Side-chain changes in a minibinder against a bacterial YlxP-like protein

The target was a bacterial YlxP-like protein with the sequence: MIVSAEIDGMIHGAQSLKEKRAVLRRVQSRIQNEFNVSVSEIDHQNLWQRTKIGVVTISYDYKKAEQTIQKVLHFIDSFPGFERMDTFLERL

The starting minibinder had the sequence: DQSYNFNFNAGGGPFWLNVEISDGVITAEAPLPSGEIFELEFPLSEEFKQEIADAAREVMEDEELSDEDKEVIFKVLEVLYLLFKALRR

In silico complex, binder last:
């Protein structure tokens, strides 16, 4: 079972790609270290304040996979300097 | 033609992943903890996500693969899924 999220985000304080990428590295590193998921930027790589992050997990149990993705979303919502916008969830 | 080389550090140790995209086909290879090379080939089509999901289910049901091998394979499939999303933006 595969559960994924496409997460649109804004990094309002970034005034360069370097500043944006520093915030994204922190967000992605924390997610990878705390949750059993894969995460990467999947769009807007060259924009200073926009990002789209993909998060995906493969699990034997849909409930566990969905709980993991929801925990990731809650973590992102509490992360300073990152504002979560639209989120698209997909189950395969 | 695009080629990607990744290095990962999963719970069982480091592994590399090579991905090639050519002629509308994605191929991937990575070493398994058991010592074998895991290889995949899928068309980059609207069915790619379902192909990844089907491969995951086959791996889950395989009783001859160790848990460590499965962990690497799942990581490979997750990376391919995210790569597909990035290419289809």
């Amino acid at each position: 079972m595969i559960v994924s999220a496409e997460i649109d985000g804004m990094i309002h304080g970034a005034q360069s790609l370097k500043e944006k990428r520093a915030v994204l590295r922190r967000v992605q590193s924390r997610i990878q270290n705390e949750f059993n998921v894969s995460v990467s930027e999947i769009d807007h790589q060259n924009l200073w304040q926009r990002t789209k992050i993909g998060v995906v997990t493969i699990s034997y149990d849909y409930k566990k996979a969905e709980q993991t993705i929801q925990k990731v979303l809650h973590f992102i919502d509490s992360f300073p300097g990152f504002e979560r916008m639209d989120t698209f969830l997909e189950r395969l | 033609d695009q080629s990607y080389n990744f290095n990962f550090n999963a719970g069982g140790g480091p592994f590399w992943l090579n991905v090639e995209i050519s002629d509308g086909v994605i191929t991937a290879e990575a070493p398994l903890p058991s010592g074998e090379i895991f290889e995949l080939e899928f068309p980059l089509s609207e069915e790619f996500k379902q192909e990844i999901a089907d491969a995951a289910r086959e791996v889950m049901e395989d009783e001859e693969l160790s848990d460590e091998d499965k962990e690497v394979i799942f990581k490979v499939l997750e990376v391919l899924y995210l790569l597909f999303k990035a290419l289809r933006r």

All structures and effects on binding described here were computed predictions, not measurements.

The first step was F74Q, in the binder's second helix, where the phenylalanine lay against target I58 and Y60. When it was tried, predicted binding dropped. The glutamine kept I58 but lost Y60, and several contacts shifted elsewhere. An aromatic ring probably suited this nonpolar patch better than an amide. The starting design remained the reference, the best design so far and the basis for the next change.

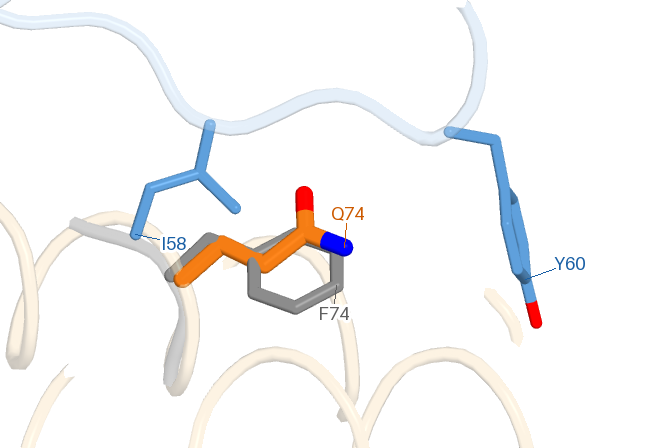
F74Q beside target I58 and Y60, with the old side chain in gray, the new one in orange and target residues in blue. The close-ups each come from a single predicted structure, whose polar contacts are dashed; the text follows the consensus of the predictions, so the two can differ.

The second step, E78D, shortened a second-helix glutamate that touched target S38, V56, T57 and I58 and hydrogen-bonded to S38 and the backbone of I58. Introducing it greatly lowered the predicted affinity, and it was discarded. The binder could no longer be placed reliably on the target. Since aspartate preserves the charge, the likely problem was its shorter reach.

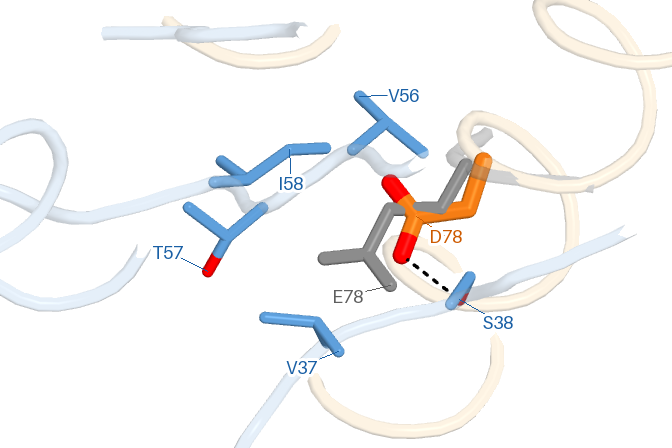
E78D with target V37, S38, V56, T57 and I58.

Next, A56V enlarged a first-helix alanine that rested on target I58. In predicted binding, the variant roughly matched the reference and was not kept. The valine reached target I2 as well as I58, but binder L77 lost its own contact with I58, so gain and loss may have cancelled.

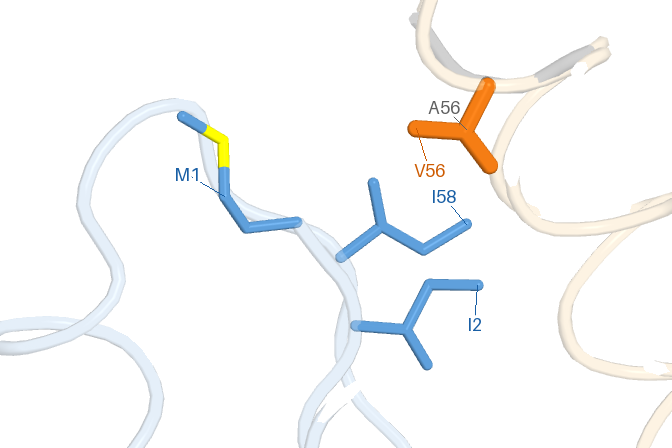
A56V with target M1, I2 and I58.

The fourth step, E78T, returned to the glutamate that bonded to target S38 and I58. With this change, the modelled complex seemed far more loosely bound, and the glutamate stayed. No dependable arrangement of the two proteins emerged. Threonine can form hydrogen bonds, but its short, branched side chain probably could not span the same distance.

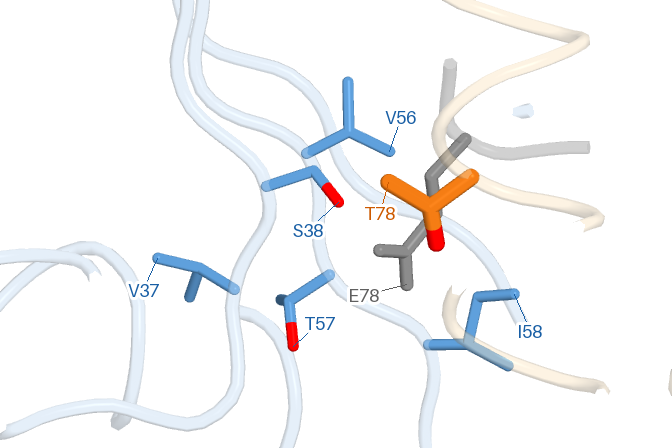
E78T with target V37, S38, V56, T57 and I58.

R89K altered the binder's C-terminal loop residue, an arginine that lay against target D43 and formed a salt bridge with it. For this binder, the change was predicted to be about neutral, and it was set aside. The lysine still touched D43 and formed a salt bridge with target E6, but it also approached target K52, whose like charge may have offset any benefit.

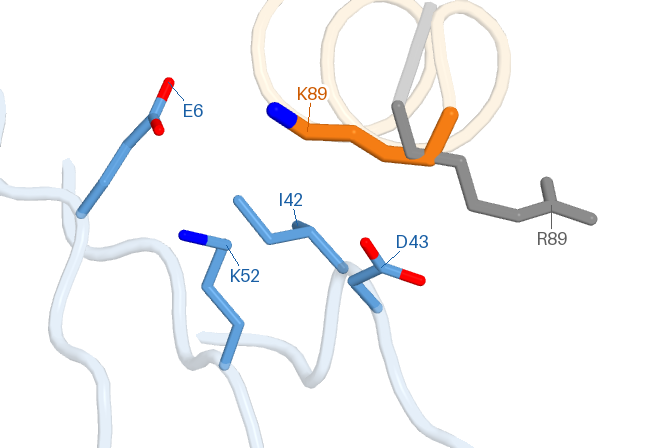
R89K with target E6, I42, D43 and K52.

The sixth step was Y81T, in the second helix. The tyrosine touched target S4, V56 and L92 and hydrogen-bonded to S4 and E90. When threonine was tried, predicted binding rose, and this variant became the reference. T81 touched only V56, but in the binder's first helix I52 and A56 now met target I2 and A53 met target L92, although R57 lost its hydrogen bond to the L92 backbone. Removing the bulky ring may have let that helix settle closer, which would explain how a residue making fewer contacts could serve the whole interface better.

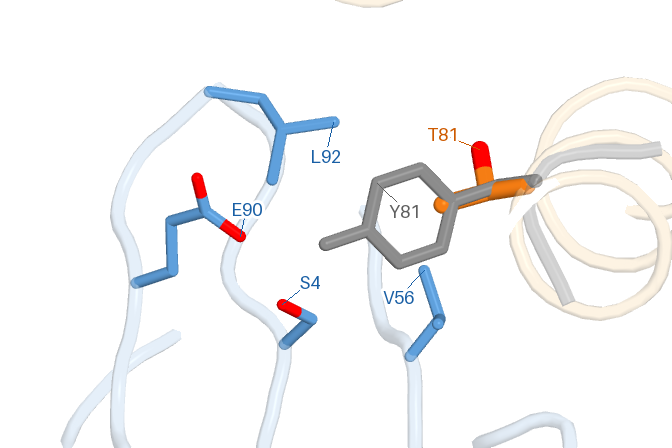
Y81T with target S4, V56, E90 and L92.

With T81 in place, K85Y replaced a second-helix lysine that rested on target E6 and formed salt bridges with E6 and E90. Introducing the tyrosine lowered the predicted affinity, so the lysine was retained. Y85 touched target S4 and E6 and hydrogen-bonded to S4 and E90, while binder R57 gained a contact with target M1. These gains apparently did not repay the loss of a positive charge between two acidic side chains.

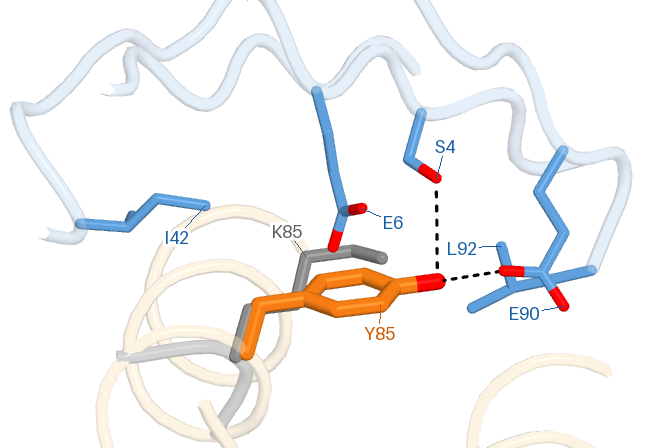
K85Y with target S4, E6, I42, E90 and L92.

K85R exchanged the same lysine, the partner of target E6 and E90, for another basic residue. This variant was predicted to underperform the reference and was dropped. The arginine kept both salt bridges and added a hydrogen bond to target S4, so the contacts did not explain the result. Both replacements at this position were bulkier than lysine, which suggested that size mattered as well as charge.

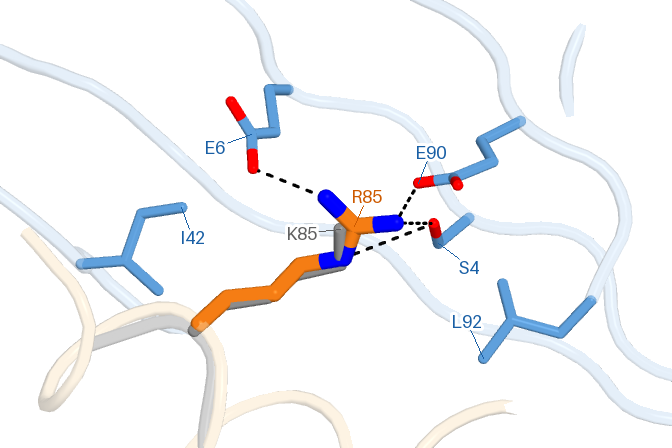
K85R with target S4, E6, I42, E90 and L92.

The ninth step, K49L, concerned a first-helix lysine that lay along target E90 and L92 and formed a salt bridge with E90. With leucine there, the modelled complex seemed more loosely bound, and the reference stood. L49 touched only L92, and binder I52 lost target I2. Lysine probably did two jobs, offering its hydrocarbon stem to L92 and its charged tip to E90, and leucine could do only the first.

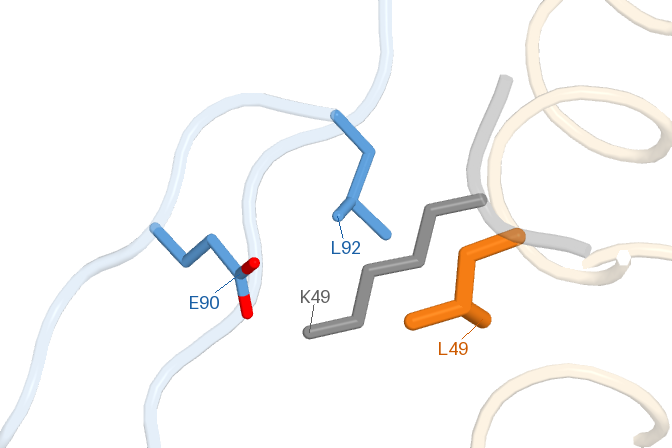
K49L with target E90 and L92.

The tenth step repeated E78D, now alongside T81. In this reference, the glutamate hydrogen-bonded to target S38 and to the backbones of both S38 and I58. For this binder too, the change was predicted to hinder binding severely, and it was rejected. Again the binder had no reliable position on the target, suggesting that the change at position 81 had not relaxed the need for a long side chain at 78.

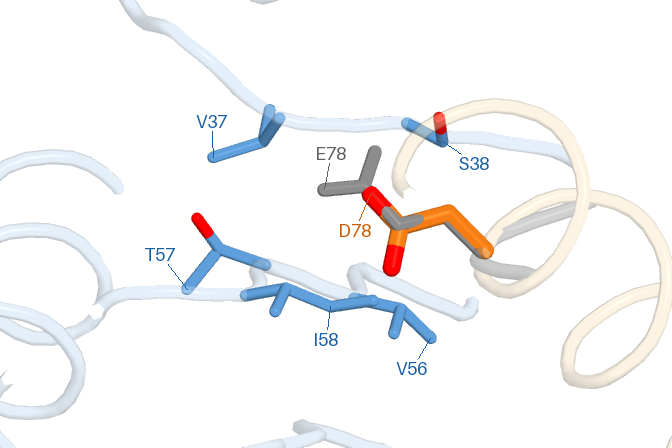
E78D, laid onto the earlier design's pose, with target V37, S38, V56, T57 and I58.

A53W put a tryptophan in the first helix, where the alanine touched target L92. When it was tried, predicted binding fell sharply, and the alanine stayed. The tryptophan touched target M1 and L92 and hydrogen-bonded to Y62 and the L92 backbone. Elsewhere, binder K75 gained a hydrogen bond to the backbone of target V37, and binder K49 no longer lay closely against target E90. These contacts did not account for so large a loss, though the big ring may have disturbed the seating of the helix.

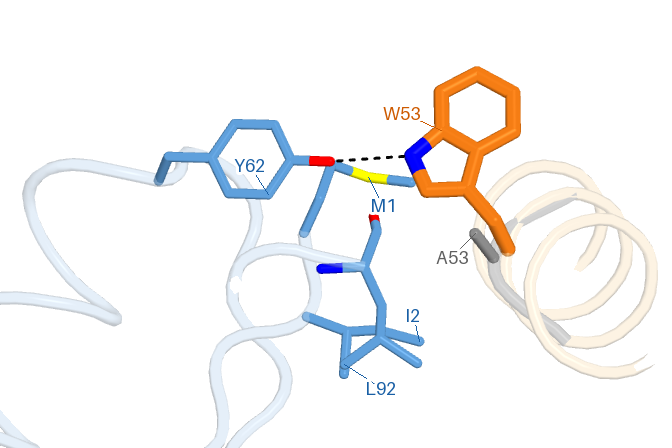
A53W with target M1, I2, Y62 and L92.

The twelfth step was R89Q. In the current reference, the terminal arginine touched target D43 but lacked its original salt bridge. Introducing glutamine raised the predicted affinity, and the design carrying Y81T and R89Q became the reference. Q89 lay against target I42 and D43 and hydrogen-bonded to target K52. A neutral amide probably suited this patch of mixed charges, since it could accept a hydrogen bond from a lysine that would repel either of the basic residues.

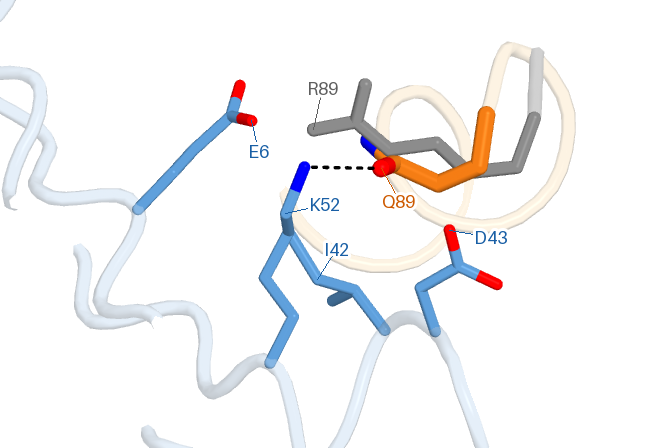
R89Q with target E6, I42, D43 and K52.

Q89F then placed an aromatic ring where the glutamine met target I42, D43 and K52. In predicted binding, the variant fell short of the reference and was not kept. The phenylalanine made no consistent contact with the target. It could not hydrogen-bond to K52, and the largely charged surroundings presumably offered a nonpolar ring little in exchange.

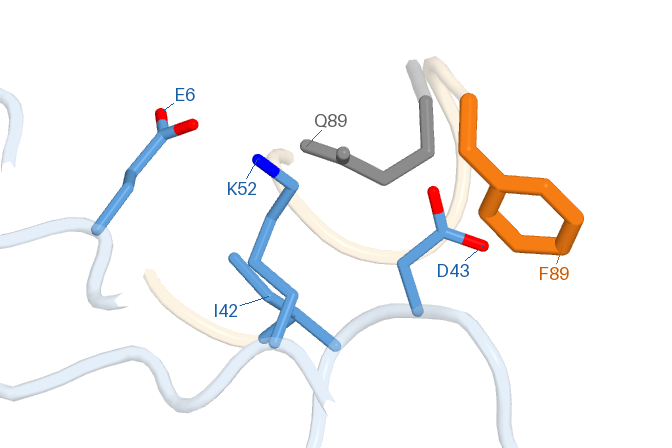
Q89F with target E6, I42, D43 and K52.

E78K reversed the charge of the binder glutamate that bonded to the target backbone at S38 and I58. With this change, the modelled complex seemed far more loosely bound, and it too was discarded. The prediction gave no trustworthy placement of the binder. Lysine has ample length but cannot accept hydrogen bonds from backbone amides, so the three replacements together implied that this site needed both reach and an acceptor.

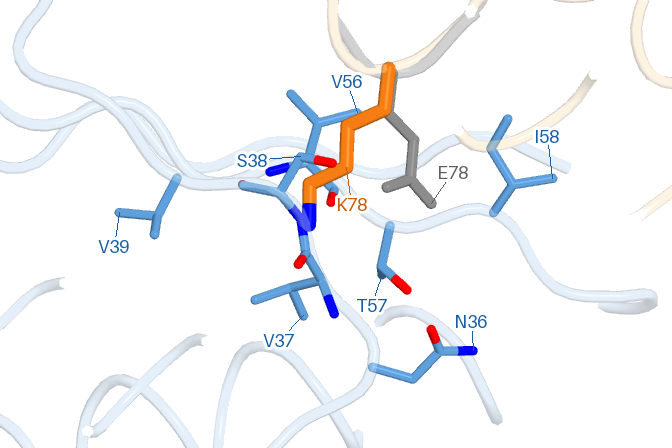
E78K, laid onto the earlier design's pose, with target residues including S38, V56, T57 and I58.

D67E lengthened a second-helix aspartate that had no lasting contact with the target. For this binder, the change made little difference to predicted binding and was not carried forward. The glutamate only grazed target Y60. The position probably lay too far toward the rim of the interface for an extra methylene group to matter.

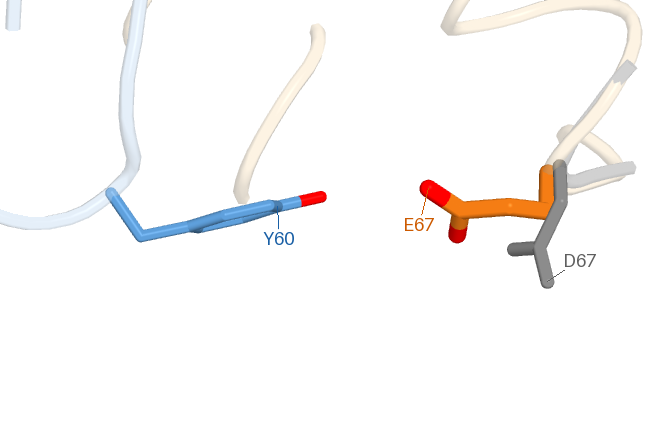
D67E with target Y60.

The sixteenth step, Q89I, substituted a branched hydrocarbon for the glutamine that touched target I42 and D43 and bonded to K52. When it was tried, modelled binding dropped, and the glutamine was retained. Like phenylalanine, isoleucine found no stable partner on the target, which strengthened the inference that a polar group held this end of the binder in place.

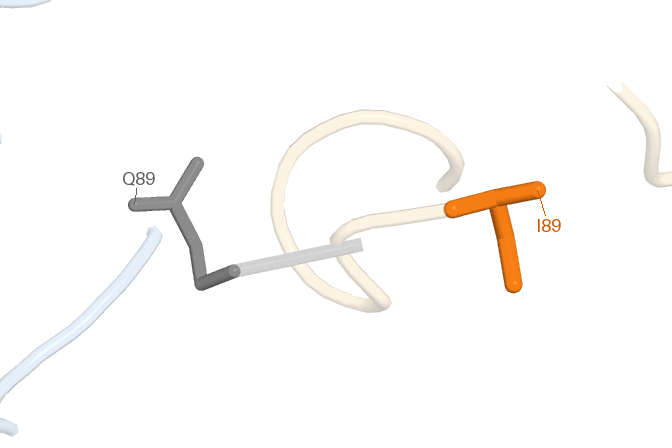
Q89I, with the old binder laid onto the new pose and no target residue close enough to be drawn.

A86S added a hydroxyl to a second-helix alanine that rested on target I42. Introducing it left the predicted affinity about the same, and the reference was unchanged. The serine kept that contact and added a hydrogen bond to the I42 backbone. The new bond may only have repaid the cost of taking the hydroxyl out of water.

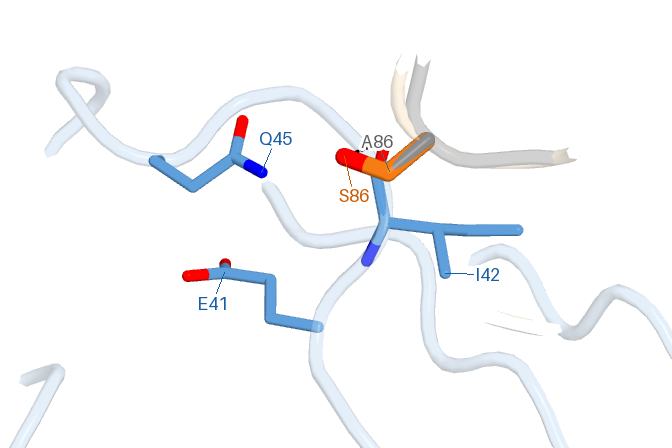
A86S with target E41, I42 and Q45.

Q89E turned the amide beside target I42, D43 and K52 into a carboxylate of nearly the same shape. The variant was predicted to underperform the reference and was set aside. The glutamate merely brushed D43. Although it might have paired with K52, repulsion from the target's acidic D43 and E6 probably prevailed.

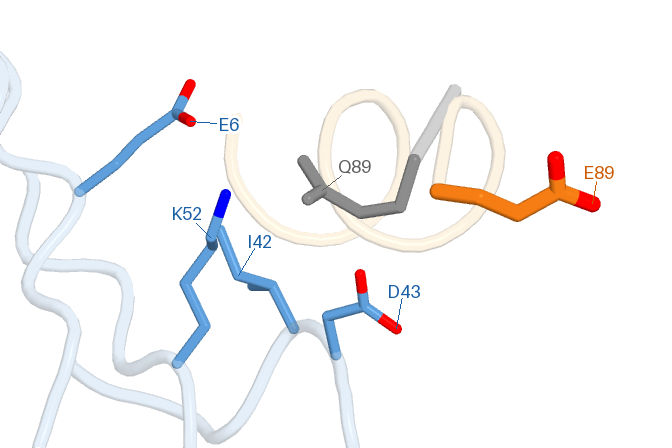
Q89E with target E6, I42, D43 and K52.

The best design overall carried Y81T and R89Q. It was predicted to bind far better than the starting design, and its interface was modelled with confidence. Its sequence was: DQSYNFNFNAGGGPFWLNVEISDGVITAEAPLPSGEIFELEFPLSEEFKQEIADAAREVMEDEELSDEDKEVIFKVLEVLTLLFKALRQ

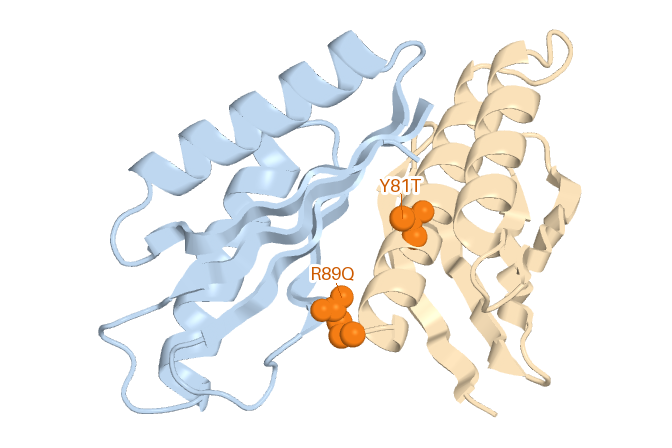
The whole final complex, with the target in pale blue, the binder in pale orange and the side chains changed by Y81T and R89Q as orange spheres.

Taken together, the predictions favored a binder that laid two helices across the target's strands, anchored by E78. This glutamate reached the target backbone at S38 and I58, and aspartate, threonine and lysine were all severely disfavored in its place. Around it lay largely nonpolar contacts. Binder F74, which was preferred to glutamine, joined L77 on target I58. Binder L82 covered target V56 and its neighbors, M60 met target S59 and Y60, and I52 met target I2, although L77, L82, M60 and I52 were never varied.

The predictions also favored small side chains at binder positions 81 and 53, with threonine against target V56 and alanine against target L92. They favored lysines at 49 and 85, facing the acidic patch of target E6 and E90, and a neutral, polar glutamine at 89, between target D43 and K52. Modest changes at binder positions 56, 67 and 86 were tolerated without clear benefit. The choices to avoid were replacing E78, placing large aromatic rings at 53 or 81, removing the charge at 49, enlarging the residue at 85, and putting a nonpolar or acidic side chain at 89.